# A Nanobody Against a Bacterial Hemerythrin

The target is hemerythrin from an Acidobacteriota bacterium; the sequence shown may be only one domain of the protein.

Target sequence: MDATTLLKNDHDAVRALFRAFAEAGADAVSRRTLYRTIRQELQLHSRLEEQVFYPAVMRVRAEPAREAVREALEDHHVMDGLLAELDQLEPEDASYSEKMRALQASVERHIEEEESAMFAQARIHLTDERLERLGRDMAALKESLGGDGVGPGARRESTTTGV

Starting nanobody, the first current lead: QVQLQESGGGLVQAGGSLRLSCAASGSTSNDYFFTWYRQAPGKQREWVATMLSAKRMLYASSVEGRFTLSRDNAKNTVYLQMNSLKPEDTAVYYCNLLIDGEEYWGQGTQVTVSS

Structure prediction before any mutation:
């Protein structure tokens, strides 16, 4: 799986979680579970980008690629701030829903810019083999950081396993 | 283009079990995220469960411990095993697939739990 496909899958996971959050109704327990899962997914996803993908895009030495990375890092900083504010709120607070909508808007904008501008630069300047290697590196890092086995799996098995 | 086909709904007595299926056609990989929603008459649609991966599932508090997600990658099918059903579980159940930024919805399957 190449790096851009892996990152798109992470983006889709976050989109699905925001959709579920919007439709969790007044169930504060479910809203808290979904928020914590969104937080975990965003933090892990940002770490893969910052440690593996963005450095490779910066090494391309094309100004549009570098600008895309700088903007993406600023987006991560903004999202980190919103997550920190949400961590101090209860799901029942009126400002919680407002902050969740702000977080979602920031994330959707970031994803759209990344999947258009940055991925275009990556596909122009990186070979398919390089993108596959970056994808494997991010999958391995994800497994080591998450410890939950969402990556390719350790080995053994199974008939219906997939990720 | 992706199409979803739900099945497995029906009428069951309280305490009973049903297994819902959501089969995806047109999917090319294991890179899809399935979510089950339900909508009872006169109520807003509500989140039931999300499969993030083969090993990561999330459940609404109202169904946790009673409902279980699973998948068969060879068939591109996700299952919702519903045990210990209650009358309040009566609803149309919808499966939702998100892939490549696009959402796909099934037509829904009716689950009716009589007391």
């Amino acid at each position: 799986m190449d790096a851009t496909t892996l990152l798109k899958n992470d983006h889709d996971a976050v989109r699905a979680l925001f959709r579920a959050f919007a439709e969790a109704g007044a169930d504060a327990v479910s809203r808290r579970t979904l928020y914590r899962t969104i937080r975990q997914e965003l933090q892990l996803h940002s770490r893969l980008e910052e440690q593996v993908f963005y450095p490779a895009v910066m090494r391309v030495r094309a100004e549009p690629a570098r600008e895309a990375v700088r903007e993406a890092l600023e987006d991560h900083h903004v999202m980190d701030g919103l997550l920190a504010e949400l961590d101090q709120l209860e799901p029942e607070d009126a400002s919680y829903s407002e902050k969740m909508r702000a977080l979602q808007a920031s994330v959707e904008r970031h994803i759209e810019e990344e999947e258009s501008a940055m991925f275009a630069q990556a596909r122009i300047h990186l070979t398919d083999e390089r993108l596959e290697r970056l994808g494997r590196d991010m999958a391995a890092l994800k497994e080591s950081l998450g410890g939950d086995g969402v990556g390719p799996g350790a080995r053994r098995e199974s008939t219906t396993t997939g990720v | 283009q992706v199409q979803l086909q739900e099945s497995g709904g029906g009428l069951v007595q309280a305490g009973g079990s049903l297994r819902l299926s959501c089969a995806a056609s047109g999917s090319t990989s294991n890179d899809y995220f399935f979510t089950w929603y339900r909508q009872a008459p006169g109520k807003q649609r509500e989140w039931v469960a999300t499969m993030l991966s083969a090993k990561r599932m999330l459940y609404a508090s109202s169904v946790e411990g009673r409902f279980t997600l699973s998948r068969d990658n060879a068939k591109n099918t996700v299952y919702l095993q519903m045990n210990s059903l209650k009358p309040e579980d009566t609803a149309v159940y919808y499966c939702n697939l998100l892939i490549d930024g696009e959402e796909y919805w099934g037509q829904g399957t009716q689950v009716t739990v009589s007391s």

Every structure and every outcome below was computed by a structure prediction model, and none has been tested by experiment. Residues are numbered sequentially along each chain as shown.

Trial 1. Two neighbors in the binder's CDR3 were changed together: Asp100→Ser and Gly101→Met. In the starting design, both residues made backbone hydrogen bonds to the target's Asp12, a helical residue, and the acidic side chain of Asp100 lay close to that like-charged partner. The pair was predicted to make a much worse binder, and the starting design remained the current lead. Ser100 kept its backbone hydrogen bond and removed the like charge, but Met101 lost its own and lay against the target's Arg15 instead. The lost bond probably mattered, though the trial cannot separate the two changes.

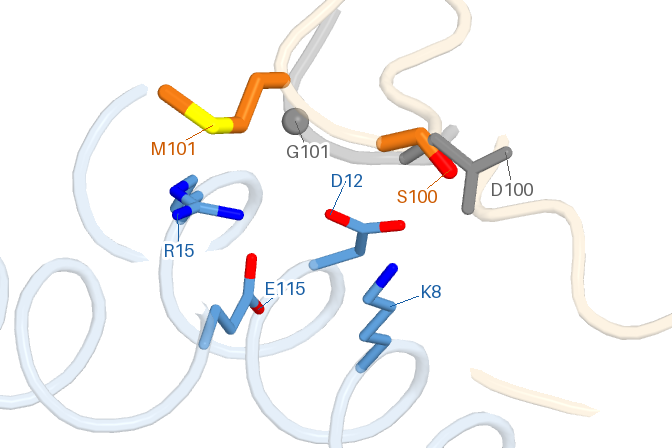
Asp100→Ser and Gly101→Met near the target's Lys8, Asp12, Arg15 and Glu115, with the old side chains in gray, the new ones in orange and the target's residues in blue. Only one of the repeated predictions is pictured each time, with dashes for its possible hydrogen bonds; only those that persist from model to model count as bonds in the text.

Trial 2. Leu58→Ser was made in CDR2, where the binder's leucine rested against Thr37 on a target helix. The change yielded a binder that, compared to the current lead, was predicted to grip the target far less firmly, so Leu58 stayed. The model gave Ser58 no settled position. A likely reason is that serine is too small and polar to replace leucine's greasy contact.

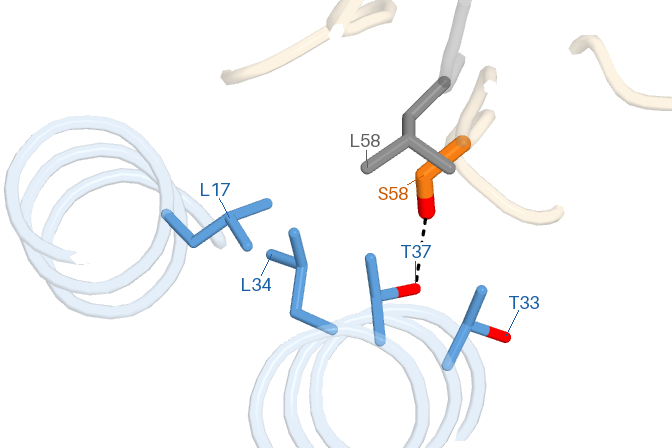
Leu58→Ser beside the target's Leu17, Thr33, Leu34 and Thr37.

Trial 3. Leu52→Tyr, also in CDR2, replaced a side chain that touched the target's helical Leu17. Checked in silico, the change looked like a wash, and it was not carried forward. Tyr52 still met Leu17 and reached Thr37 and Glu41 as well. The larger, partly polar ring seems to be tolerated here, but its extra contacts brought no predicted gain.

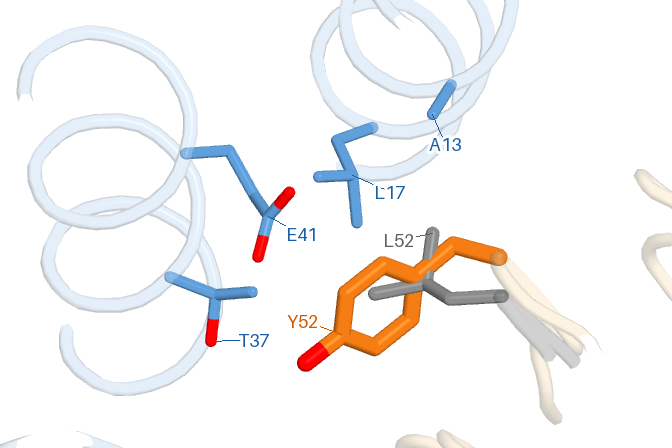
Leu52→Tyr beside the target's Ala13, Leu17, Thr37 and Glu41.

Trial 4. Leu58→Ile returned to the CDR2 residue that lay against the target's Thr37, this time with a side chain of the same size and similar greasiness but a different branching. Placed in the current lead, it was predicted to shift binding strongly and unfavorably, and Leu58 was kept. Ile58 had no settled position. Hydrophobicity alone therefore does not seem to be enough at this position; the shape of the side chain may count too.

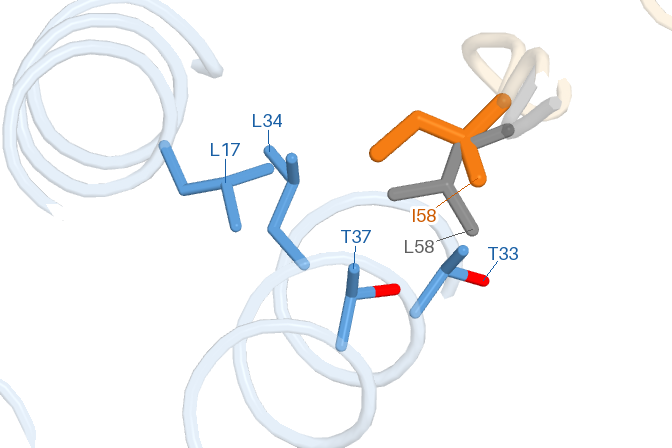
Leu58→Ile beside the target's Leu17, Thr33, Leu34 and Thr37.

Trial 5. Leu52→Phe put a wholly nonpolar ring at the CDR2 position that touched the target's Leu17. Carrying it, the binder was expected to attach to the target much less firmly, and the current lead was unchanged. Phe52 still met Leu17 but, unlike Tyr52, showed no contact with Thr37 or Glu41. The contacts do not explain why it fared so much worse than leucine, which touched only Leu17 itself.

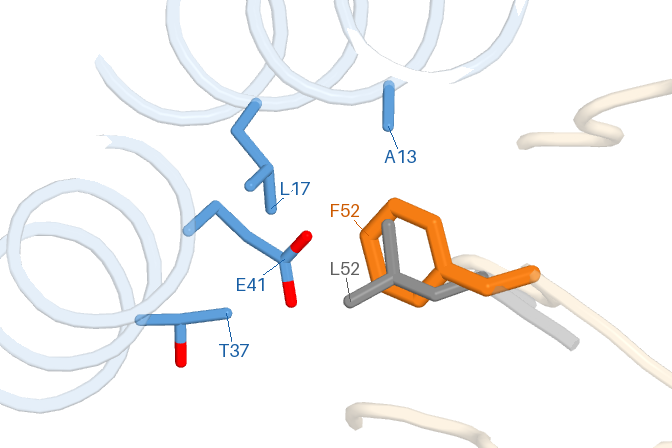
Leu52→Phe beside the target's Ala13, Leu17, Thr37 and Glu41.

Trial 6. Leu52→Gly removed the side chain that lay on the target's Leu17. The result was a worse binder by prediction, and Leu52 remained in the current lead. Gly52 made no lasting contact with the target, and the binder's modelled placement shifted. Without a side chain, the position probably had nothing with which to hold Leu17.

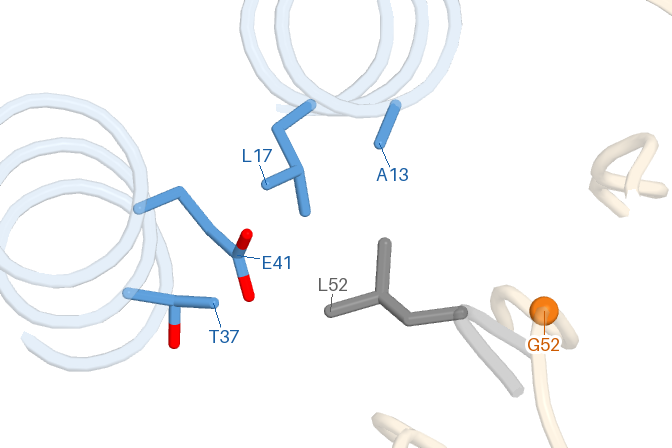
Leu52→Gly beside the target's Ala13, Leu17, Thr37 and Glu41.

Trial 7. Asn30→Asp added a negative charge in CDR1, at a residue with no lasting contact with the target. The change yielded a binder that, compared to the current lead, was predicted to grip the target about as firmly, and it was not adopted. Asp30 also made no lasting contact. Elsewhere, the binder's Tyr37 came to touch the target's Arg19. The near-neutral outcome fits a position that takes little direct part in the interface.

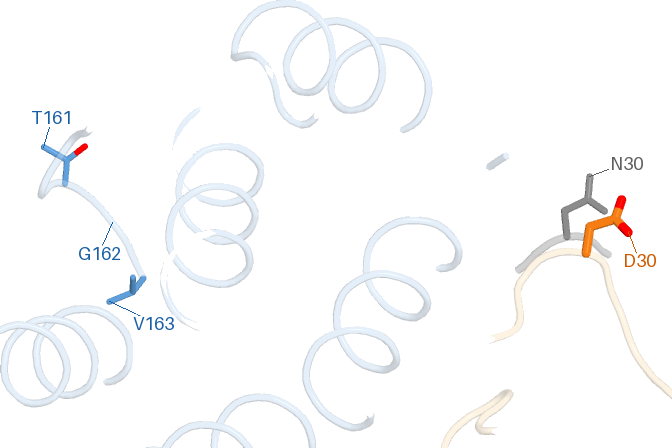
Asn30→Asp with the target's Thr161, Gly162 and Val163.

Trial 8. Gly101→Tyr placed a large aromatic side chain in CDR3, where glycine made a backbone hydrogen bond to the target's Asp12. Checked in silico, the change looked like a severe downgrade, and Gly101 was retained. Tyr101 had no settled position, and the hydrogen bond was no longer seen. A bulky side chain may simply not fit where glycine had none.

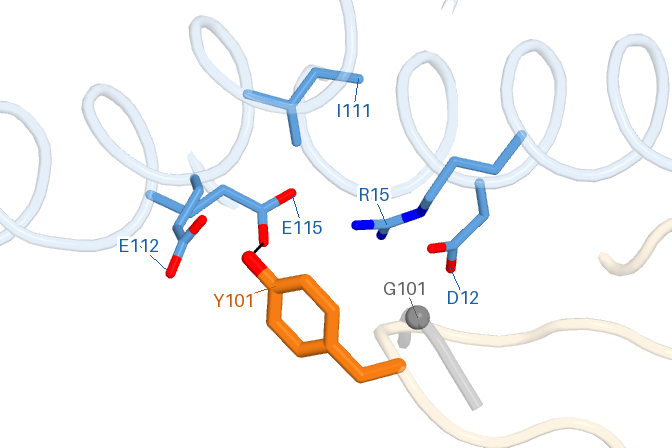
Gly101→Tyr near the target's Asp12, Arg15, Ile111, Glu112 and Glu115.

Trial 9. Asp31→Thr in CDR1 was combined with Leu58→Thr in CDR2. Asp31 hydrogen-bonded to the target's helical Asn9 and rested against it, while Leu58 touched Thr37. Together, when placed in the current lead, the changes were predicted to shift binding strongly and unfavorably, and neither was carried forward. Thr31 still touched Asn9 but lost the hydrogen bond; Thr58 still touched Thr37. The lost hydrogen bond and the less greasy residue at 58 may both have contributed, but the trial does not divide the blame.

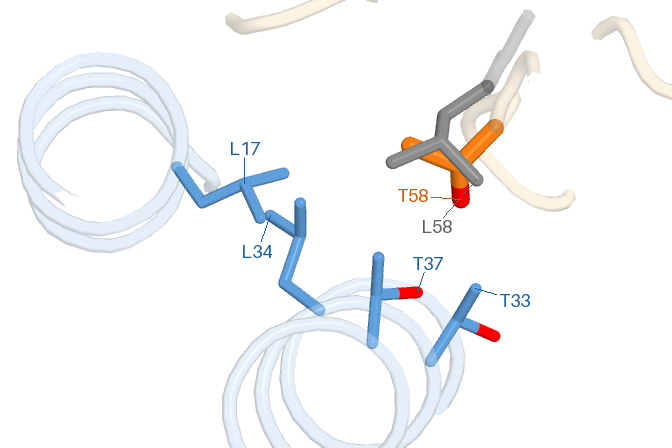
Leu58→Thr beside the target's Leu17, Thr33, Leu34 and Thr37.

Trial 10. Leu58→Tyr put a large, partly polar ring where the CDR2 leucine had met the target's Thr37. Carrying it, the binder was expected to attach to the target much less firmly, so Leu58 stayed. Tyr58 touched both Thr37 and Arg155, yet the modelled placement shifted and brought the binder's Arg56 close to the like-charged Lys142 of the target. The ring's bulk probably disturbed the fit, outweighing its added contact.

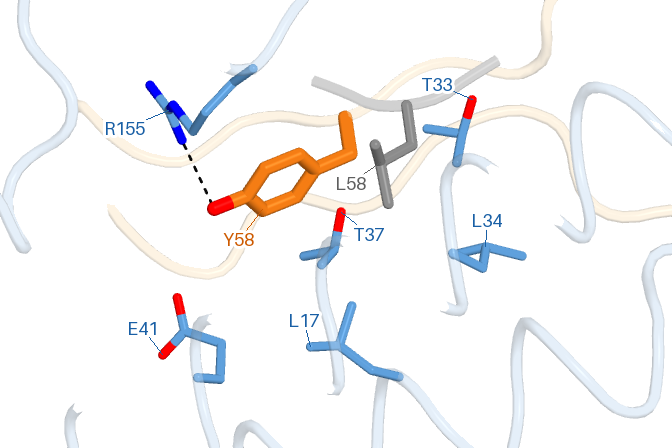
Leu58→Tyr beside the target's Leu17, Thr33, Leu34, Thr37, Glu41 and Arg155.

Trial 11. Ala54→Val slightly enlarged a CDR2 side chain that had no lasting contact with the target. The prediction was essentially no change in binding, and the current lead stood. Val54 made no lasting contact either, which suggests that this small gain in bulk fell outside the part of the loop that does the work.

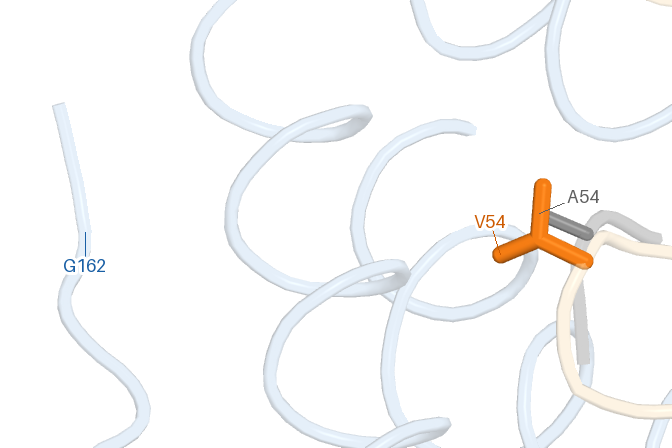
Ala54→Val near the target's Gly162.

Trial 12. Leu58→Phe in CDR2 came together with Gly101→Pro in CDR3. The leucine had rested against the target's Thr37, and the glycine had made its backbone hydrogen bond to Asp12. The pair yielded a binder that, compared to the current lead, was predicted to grip the target far less firmly, and both changes were dropped. Neither new residue had a settled position. Proline lacks the backbone hydrogen that other residues carry and is stiffer than glycine, which may have hurt at 101, but the two effects cannot be separated.

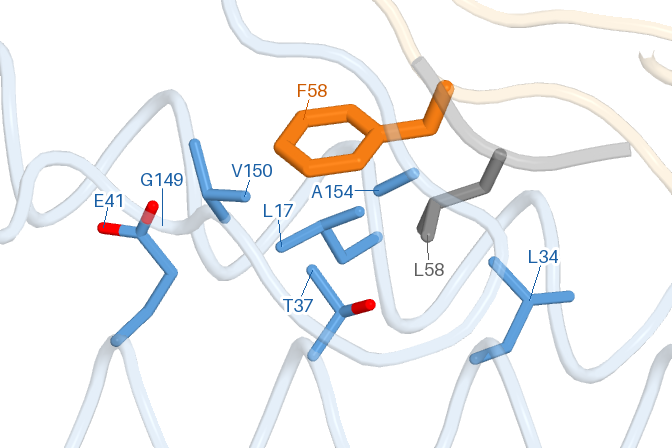
Leu58→Phe beside the target's Leu17, Leu34, Thr37, Glu41, Gly149, Val150 and Ala154.

Trial 13. Phe33→Tyr in CDR1 was paired with Lys55→Gly in CDR2. Phe33 lay against the target's Asn9, Asp12 and Ala13, whereas Lys55 made no lasting contact. Checked in silico, the pair looked like a binder upgrade, and both changes were carried forward into a new current lead. Tyr33 kept all of the phenylalanine's contacts and added a side-chain hydrogen bond to the backbone of Asn9; Gly55 still touched nothing steadily. The new hydrogen bond is a plausible source of the gain, though Lys55→Gly may have helped.

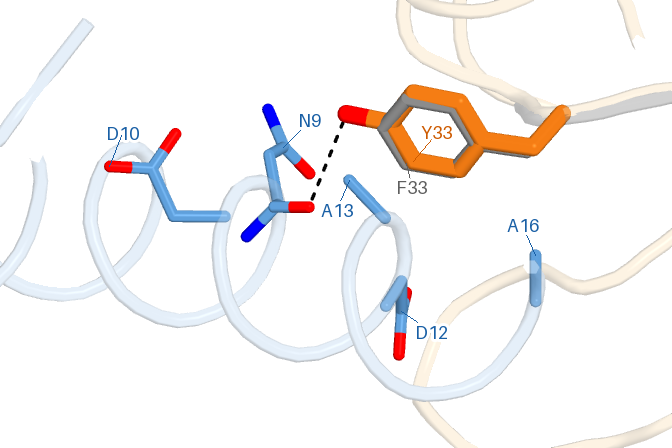
Phe33→Tyr beside the target's Asn9, Asp10, Asp12, Ala13 and Ala16.

Trial 14. Tyr33→Phe was joined by Asp100→Glu in CDR3. In the current lead, Tyr33 touched Asn9, Asp12 and Ala13 and hydrogen-bonded to the backbone of Asn9; Asp100 made a backbone hydrogen bond to Asp12, with its like charge nearby. Placed in the current lead, the pair was predicted to shift binding unfavorably, and neither change was kept. Phe33 retained the packing but not the hydrogen bond, while Glu100 kept its backbone bond and no longer showed the close like charge. Losing the tyrosine's hydrogen bond may explain the setback, but a share belonging to Glu100 cannot be excluded.

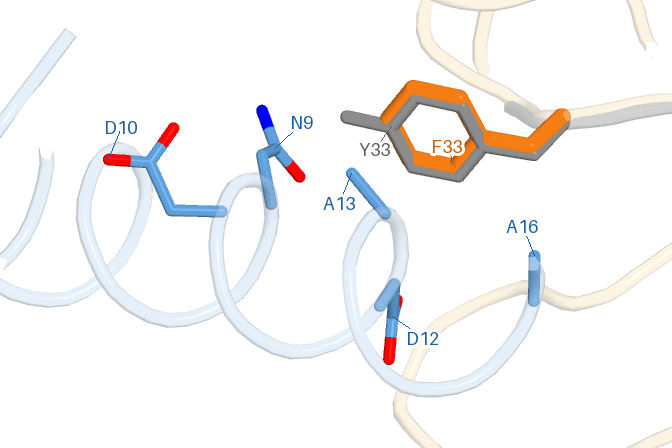
Tyr33→Phe beside the target's Asn9, Asp10, Asp12, Ala13 and Ala16.

Trial 15. Arg56→His and Leu58→Phe were made together in CDR2. Arg56 formed a salt bridge with the target's helical Glu41, and Leu58 rested on Thr37. Carrying both, the binder was expected to attach to the target much less firmly, and the current lead kept its arginine and leucine. Neither His56 nor Phe58 had a settled position. Loss of the salt bridge is a likely contributor, but the change at 58 clouds the comparison.

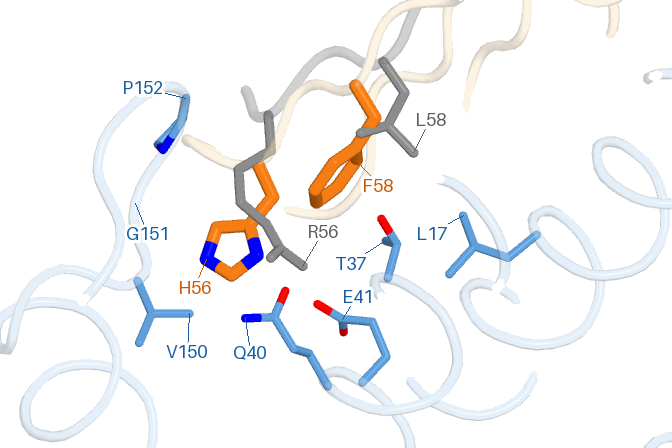
Arg56→His and Leu58→Phe near the target's Leu17, Thr37, Gln40, Glu41, Val150, Gly151 and Pro152.

Trial 16. Tyr33→Arg in CDR1 accompanied Gly101→Gln in CDR3. The tyrosine supplied packing and a hydrogen bond at Asn9, with further contacts to Asp12 and Ala13; the glycine supplied a backbone hydrogen bond to Asp12. The combination was predicted to be a much worse binder, and both original residues stayed. Neither replacement had a settled position. Arginine's charge might have been expected to suit nearby Asp12, but it lacks the aromatic ring that had packed here, and the change at 101 may have done as much harm.

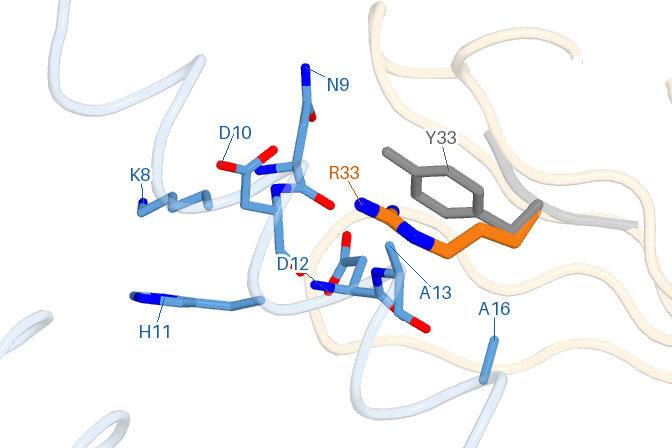
Tyr33→Arg, laid onto the earlier design's pose, near the target's Lys8, Asn9, Asp10, His11, Asp12, Ala13 and Ala16.

Trial 17. Leu98→His replaced a greasy CDR3 side chain that lay against the target's Asp12, Arg15 and Ala16. The change yielded a binder that, compared to the current lead, was predicted to grip the target more firmly, and it was carried forward. His98 kept contact with Arg15 and Ala16, gave up Asp12 and gained Arg19. Elsewhere, the binder's Asp31 no longer rested against Asn9. A polar aromatic ring may suit this arginine-flanked patch better than leucine does.

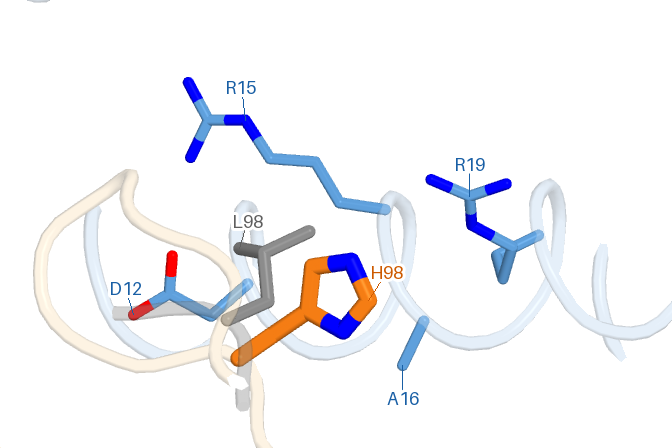
Leu98→His beside the target's Asp12, Arg15, Ala16 and Arg19.

The best design overall was the one from trial 17, carrying Phe33→Tyr, Lys55→Gly and Leu98→His. It was predicted to bind far better than the starting nanobody.

Final sequence: QVQLQESGGGLVQAGGSLRLSCAASGSTSNDYYFTWYRQAPGKQREWVATMLSAGRMLYASSVEGRFTLSRDNAKNTVYLQMNSLKPEDTAVYYCNLHIDGEEYWGQGTQVTVSS

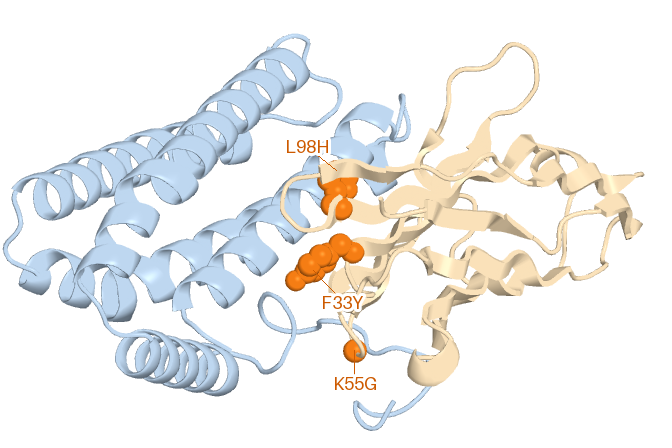
The whole final complex, with the target in pale blue, the binder in pale orange and the side chains that differ from the start as orange spheres.

What this target wants from a binder

The predictions favor a binder that meets the target's helices with close-fitting side chains, well-placed hydrogen bonds and matched charges. At 33, they favor tyrosine, whose ring packs on Asn9, Asp12 and Ala13 while its side chain hydrogen-bonds to the backbone of Asn9. That advantage over phenylalanine appeared only alongside other changes, so it remains probable rather than isolated. At 98, histidine was favored over leucine in a trial of its own, next to Arg15, Ala16 and Arg19.

Position 58 calls for leucine against Thr37. Serine, isoleucine and tyrosine each fared far worse alone, and threonine and phenylalanine did so in combinations. At 52, leucine or tyrosine is favored over glycine and, more strongly, over phenylalanine, so a ring there is not good or bad in itself.

Glycine is favored at 101, where its backbone reaches Asp12. Tyrosine fared far worse alone, as did methionine, proline and glutamine in combinations, so side chains here are best avoided. Aspartate at 100 also offers a backbone hydrogen bond to Asp12; serine and glutamate kept that bond, but their own effects were never isolated.

Opposite charges deserve to be preserved: the binder's Arg56 with Glu41, Arg45 with Glu23, and Glu103 with Arg19. Only Arg56 was varied, and then alongside another change. Trp47, packed on Ala20, Ser30 and Leu34, and Ser61, hydrogen-bonded to Asp27 and Ser30, also appear to support the interface, though neither was tested. Positions 30 and 54, which lack steady contacts, look tolerant of the small changes tried and offer less obvious leverage.